# Editing a nanobody against a bacterial short-chain alcohol dehydrogenase

The target is a short-chain alcohol dehydrogenase from bacteria. The site on it pairs a helical surface, bearing both hydrophobic and charged side chains, with neighbouring loops. All the structures and binding effects described here come from computation, and none has been measured.

Target sequence: MIAHAVASDVSSADGCQAIIEAAAALGGADIFVSNAGTGSNETVAEAPDEKWYSYWDLHVMAAVRLSRSLADQMEVKGGGAMLMNVSICAVQPLWYEPIYNVTKAALLMFGKCLSVEMIKRNIRVNTLNPGLIRTPDWEKTARELAGDGWEDYLQKVADDNADIRRFGTIEELADFCVFLCSPRASYSVGSAYHVDGGMLKTV

Starting nanobody: QWQLVESGGGLVQAGGSLRLSCTASGFIFRIFDMGWYRQTAGNEREWVAFIDIDDTIYYADSVKGRFTISRDNAKNTVYLQMNSLKPEDTAVYYCAALHRFRLKLSWGQGTPVTVSS

The predicted pose of the binder on its target:
């Protein structure tokens, strides 16, 4: 297993170009997973315009810039797969992050628009909305915050948010991601998939 | 600008009380889980109390029944009411904030508390 890291700011065109060039140097992309993002905290009334533009660049333009160039690399190789990691907030907003909600909703729609074009090039595009996933970072943070009560804290988070009343495992999420990017998912085109233990209440 | 500022520390005699405050600025306070921690010289930081965004509260065994954590979202402030103070409660007290779904933890600068016998 070989991994190459490229440190760059994907909210900028130059940062995206560095990644595109690195992928080309390694023989071109076969699979692209768009996962860049971070939460926001504001009200619509008080958020400055510049914050809106910044999150648009990070959540939307990063995916736009990377996908259009990586698609060329994939097509030369006979096709590929793309997966956009969106958010439950694209369809069920949290009141304290309207910028995050709106830019993730734009990313969701972009994924569909992109899929319509990319299937003609034998590239499947799908989107994913993961819920609560039990990661080492969740466990570390819970221990730091709640001390000996850390397991009860995590259980409360799960009970309050996921209908299945537990966190999903990283394996449960990874299996779904691998399936969607594999030839086994050949009929999955332009669709949004929730892996969230019932956290979303939208239809 | 993100900030957490503790206040209310000081010198108090054993059996006395202090109320610590931690005021947040630069974010929407009510989406953060909040905690209090303490540290003595040469030791690791020790968890004291924690209150989540739904007001669920957890205490370290050493402070149960003596300390009370609470929050006032209108004032962007978390409190620690410390009663029946003991010399072993002497420490620098820190507050911390967690953005739950981003797992971002931020710390205050600390407020010293000294409990004399």
């Amino acid at each position: 297993m070989i991994a190459h890291a490229v440190a760059s700011d994907v909210s900028s065109a130059d940062g995206c170009q560095a990644i595109i060039e690195a992928a080309a140097a390694l023989g071109g992309a076969d699979i692209f997973v768009s996962n860049a993002g971070t939460g926001s905290n504001e009200t619509v009334a008080e958020a400055p315009d510049e914050k809106w533009y910044s999150y648009w660049d990070l959540h939307v333009m990063a995916a736009v810039r990377l996908s259009r160039s990586l698609a060329d690399q994939m097509e030369v190789k006979g096709g590929g797969a793309m997966l956009m990691n969106v958010s439950i907030c694209a369809v069920q907003p949290l009141w304290y992050e309207p910028i995050y909600n709106v830019t993730k909703a734009a990313l969701l729609m972009f994924g569909k628009c992109l899929s319509v074009e990319m299937i003609k090039r034998n590239i499947r595009v799908n989107t994913l909305n993961p819920g609560l996933i039990r990661t080492p970072d969740w466990e570390k943070t819970a221990r730091e915050l709640a001390g000996d009560g850390w397991e009860d804290y995590l259980q409360k988070v799960a009970d309050d948010n996921a209908d299945i009343r537990r966190f999903g495992t990283i394996e449960e999420l990874a299996d779904f991601c691998v399936f969607l990017c594999s030839p086994r998912a050949s009929y999955s085109v332009g669709s949004a998939y929730h892996v969230d233990g019932g956290m979303l209440k939208t239809v | 600008q993100w900030q957490l500022v503790e206040s209310g520390g000081g010198l108090v005699q054993a059996g006395g009380s202090l109320r610590l405050s931690c005021t947040a600025s630069g974010f929407i306070f009510r989406i953060f889980d909040m905690g209090w921690y303490r540290q003595t010289a040469g030791n690791e930081r020790e968890w004291v109390a924690f209150i989540d965004i739904d007001d669920t509260i957890y205490y370290a065994d050493s402070v149960k029944g003596r300390f009370t954590i609470s929050r006032d979202n209108a004032k962007n402030t978390v409190y620690l009411q410390m009663n029946s103070l003991k010399p072993e409660d002497t420490a620098v007290y820190y507050c911390a904030a967690l953005h739950r779904f981003r797992l971002k933890l931020s710390w205050g600068q600390g407020t010293p508390v000294t409990v004399s016998s």

Numbering runs sequentially along each chain, without an antibody scheme. Every edit is to the nanobody, and each mutant is built from and compared with the baseline, the best design so far.

Mutant 1 combines I31L in CDR1 with R100Q in CDR3. I31 rests on target W95 and Y96, while R100 lies against target W138 and V157 and hydrogen-bonds to Y153. The mutant is predicted to bind far worse. It has no reliable modelled placement, and the two edits' effects cannot be separated.

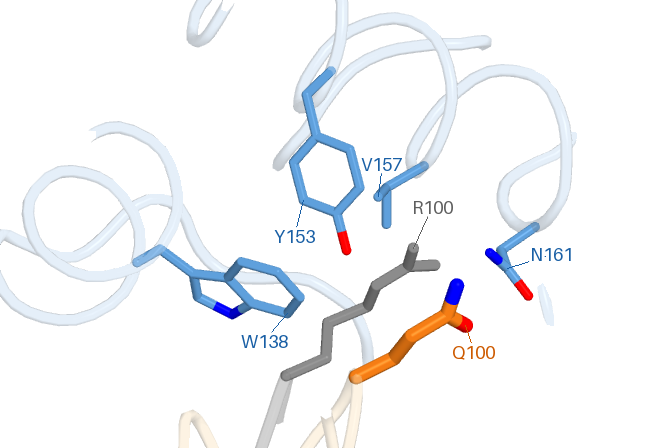
R100Q, with the old side chain gray, the new one orange, and target W138, Y153, V157 and N161 blue. Dashes in these pictures mark polar contacts in a single prediction; a bond that most other predictions lack is treated as absent in the text.

Mutant 2 makes F32H in CDR1, where the phenylalanine only grazes target N41. Predicted binding is about the same, so the baseline stays. Histidine also just brushes N41, apparently too lightly for its polar ring to help.

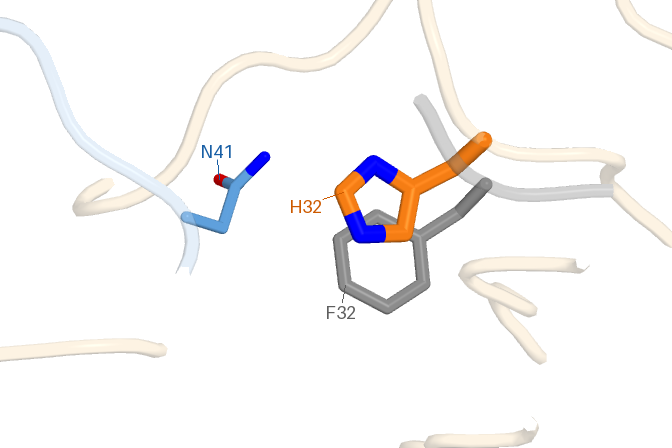
F32H beside target N41.

Mutant 3 carries F27N and R30E in CDR1 and D54K in CDR2. F27 skims target N41, R30 leans on target W95, and D54 forms a salt bridge with target K156 near the like-charged D160. By the model, it is about as likely to bind, and it is not kept. N27 and E30 have no stable partners, and K54 meets target D160. New hydrogen bonds from binder W2 and H99 to the target's W95–Y96 loop may offset the losses.

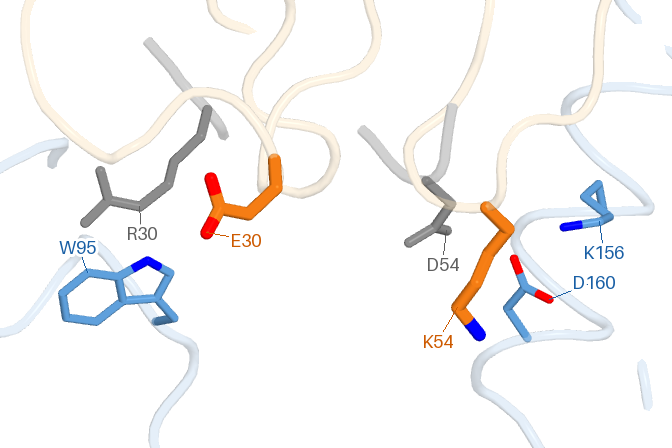
D54K and R30E with target W95, K156 and D160.

Mutant 4 pairs I28T with D54Q. In CDR1, I28 nestles against target E42, W95 and Y96 and hydrogen-bonds through its backbone to N41, while D54 pairs with target K156. This one is predicted to bind worse, with no dependable pose. Lost hydrophobic bulk or the lost charge could be responsible.

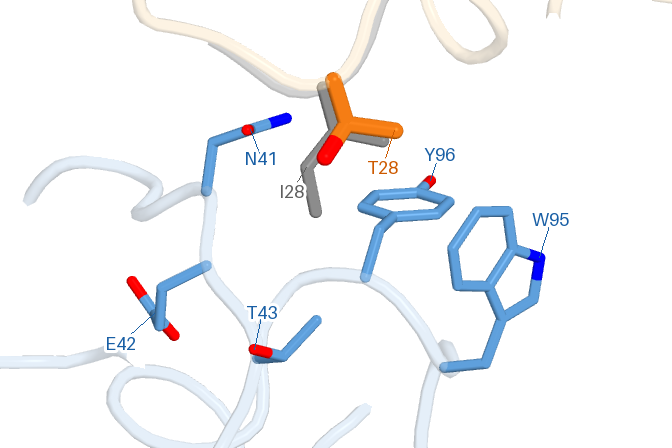
I28T laid onto the baseline's pose, near target N41, E42, W95 and Y96.

Mutant 5 changes CDR3 with R100M, L103I and L105M. R100 bonds to target Y153, L103 sits against target D137, W138 and T141, and L105 touches target L145. The model finds it far less likely to bind and cannot place it with confidence. All three replacements are hydrophobic, which suggests that oiliness alone does not satisfy this surface.

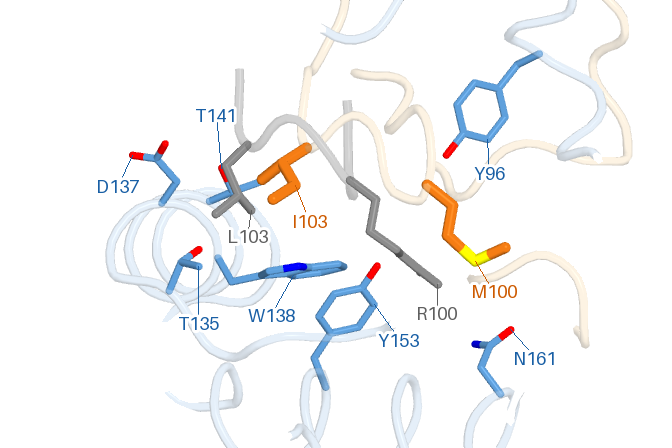
L103I and R100M among target D137, W138, T141 and Y153.

Mutant 6 has the single edit I28N, at the isoleucine lying on target E42, W95 and Y96. It is predicted to bind far worse. No trustworthy pose emerges, but a polar amide is probably a poor substitute for hydrocarbon beside two aromatic rings, a reading that also fits I28T.

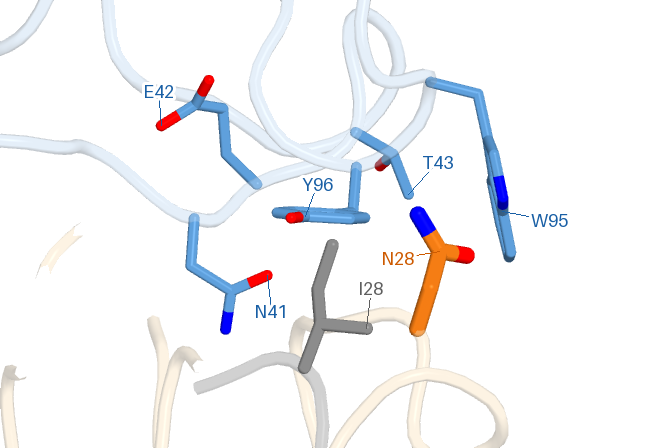
I28N with target N41, E42, T43, W95 and Y96.

Mutant 7 joins D54Q and R100F, replacing the partners of target K156 and Y153. Binding is far less likely, by the model, and the pose is uncertain. Phenylalanine cannot supply arginine's hydrogen bond, which may matter, though neither edit is isolated.

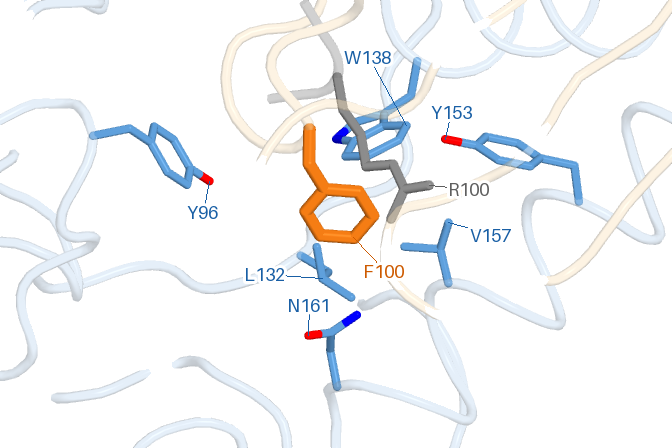
R100F amid target Y96, W138, Y153 and V157.

Mutant 8 makes I53K in CDR2, where the isoleucine has no lasting contact with the target. It is predicted to bind far better and becomes the baseline. The lysine has no regular partner either. Elsewhere, binder K104 gains a hydrogen bond to the backbone of target G39, and binder W47 and W107 reach target D148 and L145, while some other packing is lost. The effect seems indirect, and the contacts do not reveal its cause.

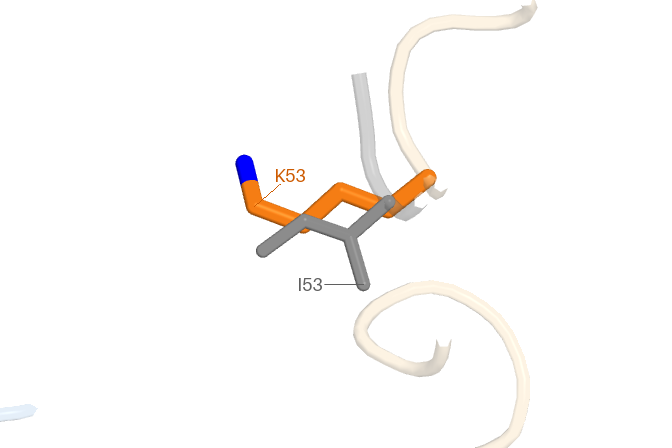
I53K, with no target residue near enough to draw.

Mutant 9 makes I31L alone, where the isoleucine spans target W95 and Y96. The result is predicted to bind far worse. Leucine keeps W95 but loses Y96, and binder I28 loses target N41 and E42. Since the two side chains are isomers, the position of the branch probably matters to how CDR1 sits.

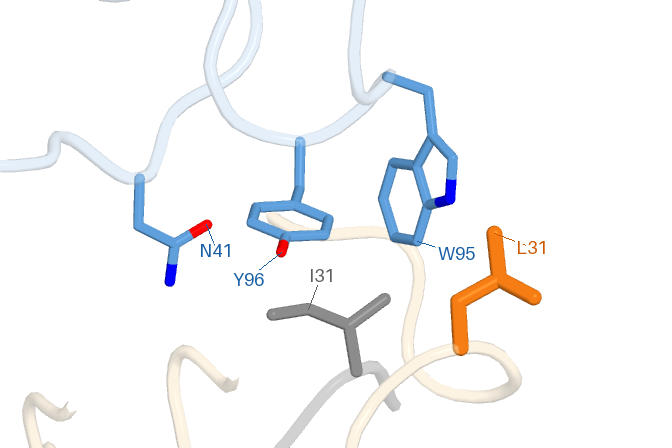
I31L beside target N41, W95 and Y96.

Mutant 10 combines T56V in CDR2 with H99Y and R102S in CDR3. T56 touches target K156, H99 grazes target N41, Y96 and E97, and R102 contacts target G39 and Y100 and forms a salt bridge with E97. By the model it is more likely to bind, and all three edits are kept. V56 retains K156, Y99 settles against Y96, and S102 only brushes target N41. Added aromatic packing may outweigh the lost salt bridge, but no single edit can be credited.

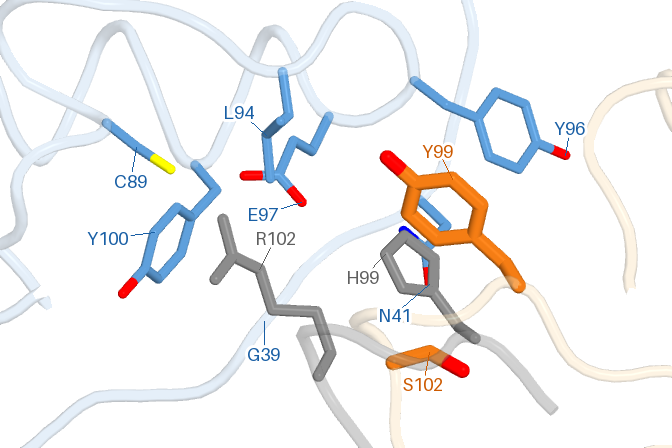
R102S and H99Y with target G39, N41, Y96, E97 and Y100.

Mutant 11 carries Y58G in CDR2 and L105F in CDR3. Y58 lies on target G149 and D152, and L105 on target E144 and L145. The pair is predicted to bind better and joins the baseline. Glycine gives up the tyrosine's contacts, while F105 keeps the leucine's and adds target T141. The broader ring may cover the helix more fully, although either edit could drive the gain.

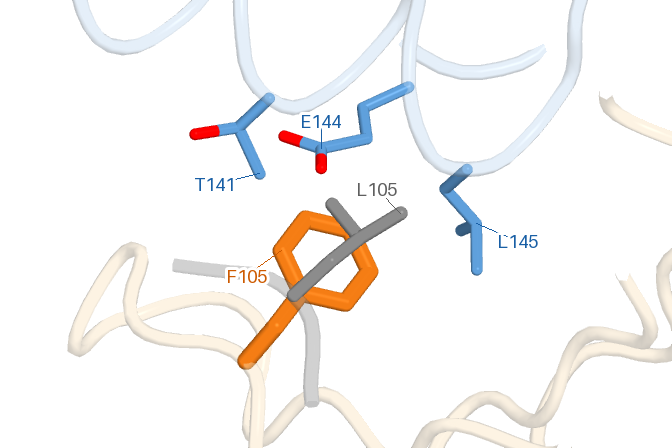
L105F against target T141, E144 and L145.

Mutant 12 makes F32L and R100V. F32 now rests on target Y96, while R100 bonds to target Y153 and touches V157, close to the like-charged K156. This mutant is predicted to bind worse. L32 has no steady partner, and V100 touches target W138 and V157 but not Y153. Losing these tyrosine contacts may cost more than easing the repulsion returns.

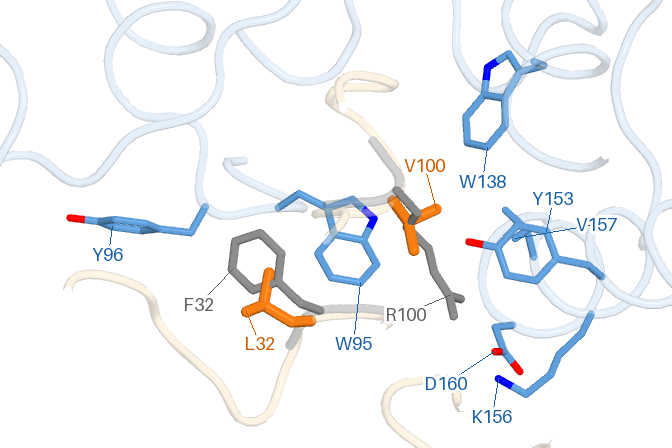
R100V and F32L with target Y96, W138, Y153, K156 and V157.

Mutant 13 brings together I31F, F32L and F101W. I31 and F32 share target Y96, I31 also meets W95, and F101 in CDR3 sits among target L94, L132, W138 and N161. The model rates it less likely to bind. W101 adds target Y96 and M199 to its contacts, but both edited CDR1 residues lose Y96. Those losses could mask a benefit from tryptophan.

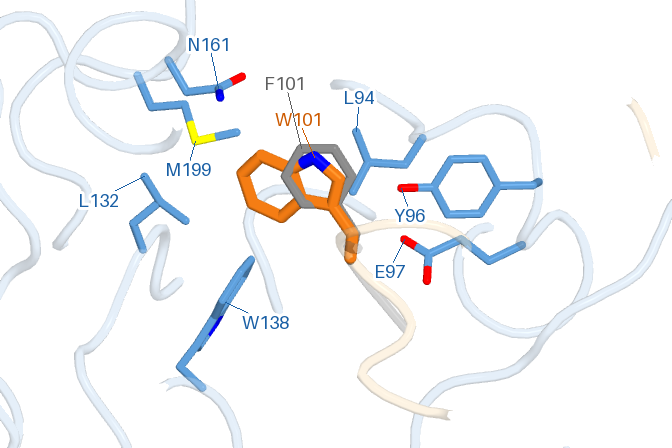
F101W among target L94, Y96, L132, W138, N161 and M199.

Mutant 14 applies F32H to the present baseline, where the phenylalanine lies against target Y96. It is predicted to bind better and is carried forward. H32 hydrogen-bonds to target N41, and binder Y99 gains a hydrogen bond to target E97. The same edit made little difference in mutant 2, so the intervening edits may have brought N41 within bonding reach.

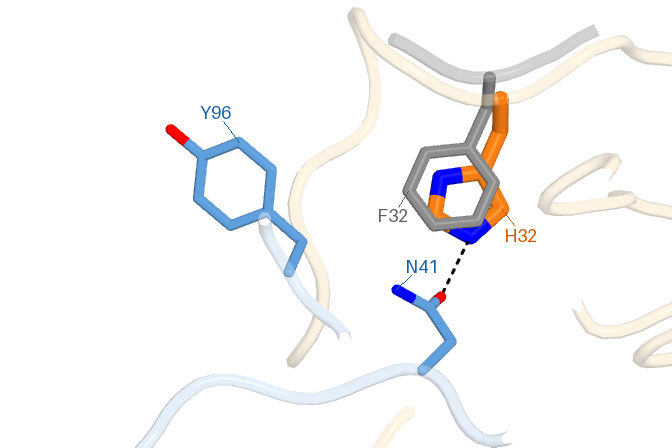
F32H with target N41 and Y96.

Mutant 15 contains I31L, V56T and R100Q, whose old residues touch target Y96, K156, and Y153 with V157, respectively. Binding becomes less likely, by the model. L31 trades Y96 for target W95, T56 scarcely reaches K156, and binder Y99 loses target E97. Q100 preserves the hydrogen bond to Y153, so that bond alone seems insufficient. Given mutant 9, I31L is a plausible contributor.

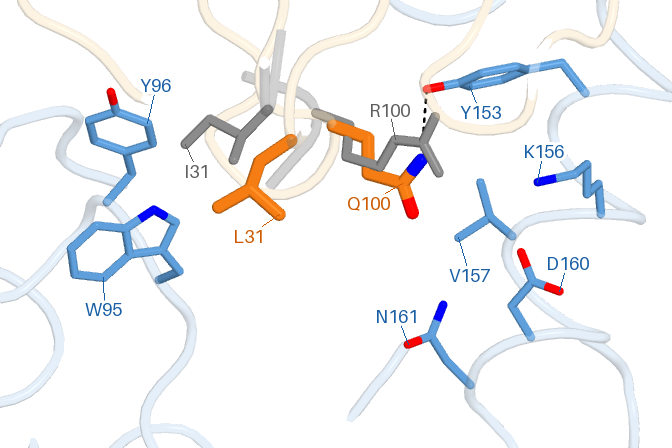
R100Q and I31L with target W95, Y96, Y153 and V157.

Mutant 16 pairs R100V with L103Y. R100 engages target Y153 and V157, and L103 covers target D137, W138 and T141. The combination is predicted to bind worse. V100 touches W138 and Y153 without a hydrogen bond, while Y103 bonds to W138 but leaves D137 and T141. The new bond may not repay those losses.

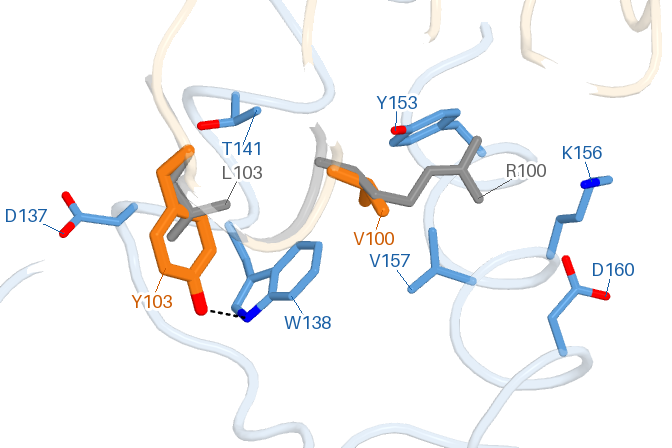
R100V and L103Y near target D137, W138, T141, Y153 and V157.

Mutant 17 makes D33F in CDR1, where the aspartate touches target L145 and hydrogen-bonds to Y153. It is far less likely to bind, by the model, and has no reliable pose. Phenylalanine cannot make that bond and may be too bulky for the space.

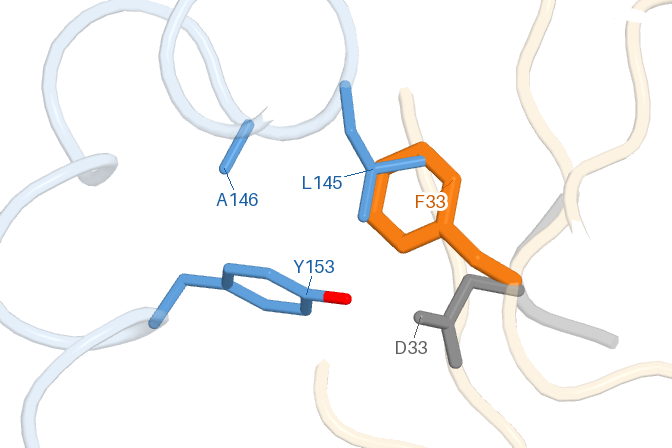
D33F laid onto the baseline's pose, beside target L145, A146 and Y153.

The best design overall is mutant 14, which carries F32H, I53K, T56V, Y58G, H99Y, R102S and L105F. It is predicted to bind far better than the starting nanobody, with a confidently modelled interface.

Final nanobody: QWQLVESGGGLVQAGGSLRLSCTASGFIFRIHDMGWYRQTAGNEREWVAFIDKDDVIGYADSVKGRFTISRDNAKNTVYLQMNSLKPEDTAVYYCAALYRFSLKFSWGQGTPVTVSS

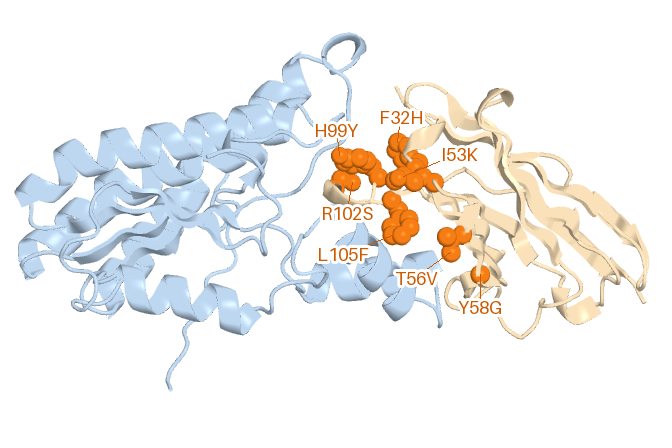
The whole final complex, with the target pale blue, the binder pale orange and side chains that differ from the start as orange spheres.

Against the target's loops, the predictions favor isoleucine at binder positions 28 and 31, both beside target Y96. In the later designs they also favor rings that can hydrogen-bond, with binder H32 reaching target N41 and binder Y99 reaching target E97.

Against the helices, they favor hydrophobic cover. Binder W47, F50, L98 and F105 gather around target L145, and binder F101 and L103 meet target W138, though none of these positions is tested alone. Polar contacts complete the surface, as binder D33 and R100 bond to target Y153, and binder D52 and D54 pair with target K156. Lysine is strongly favored over isoleucine at binder position 53, despite having no steady contact.

The clearest things to avoid, by the model, are asparagine at binder position 28, leucine at 31 and phenylalanine at 33. Replacing R100 also looks risky: every mutant that does so is predicted to bind worse, although each carries other edits too.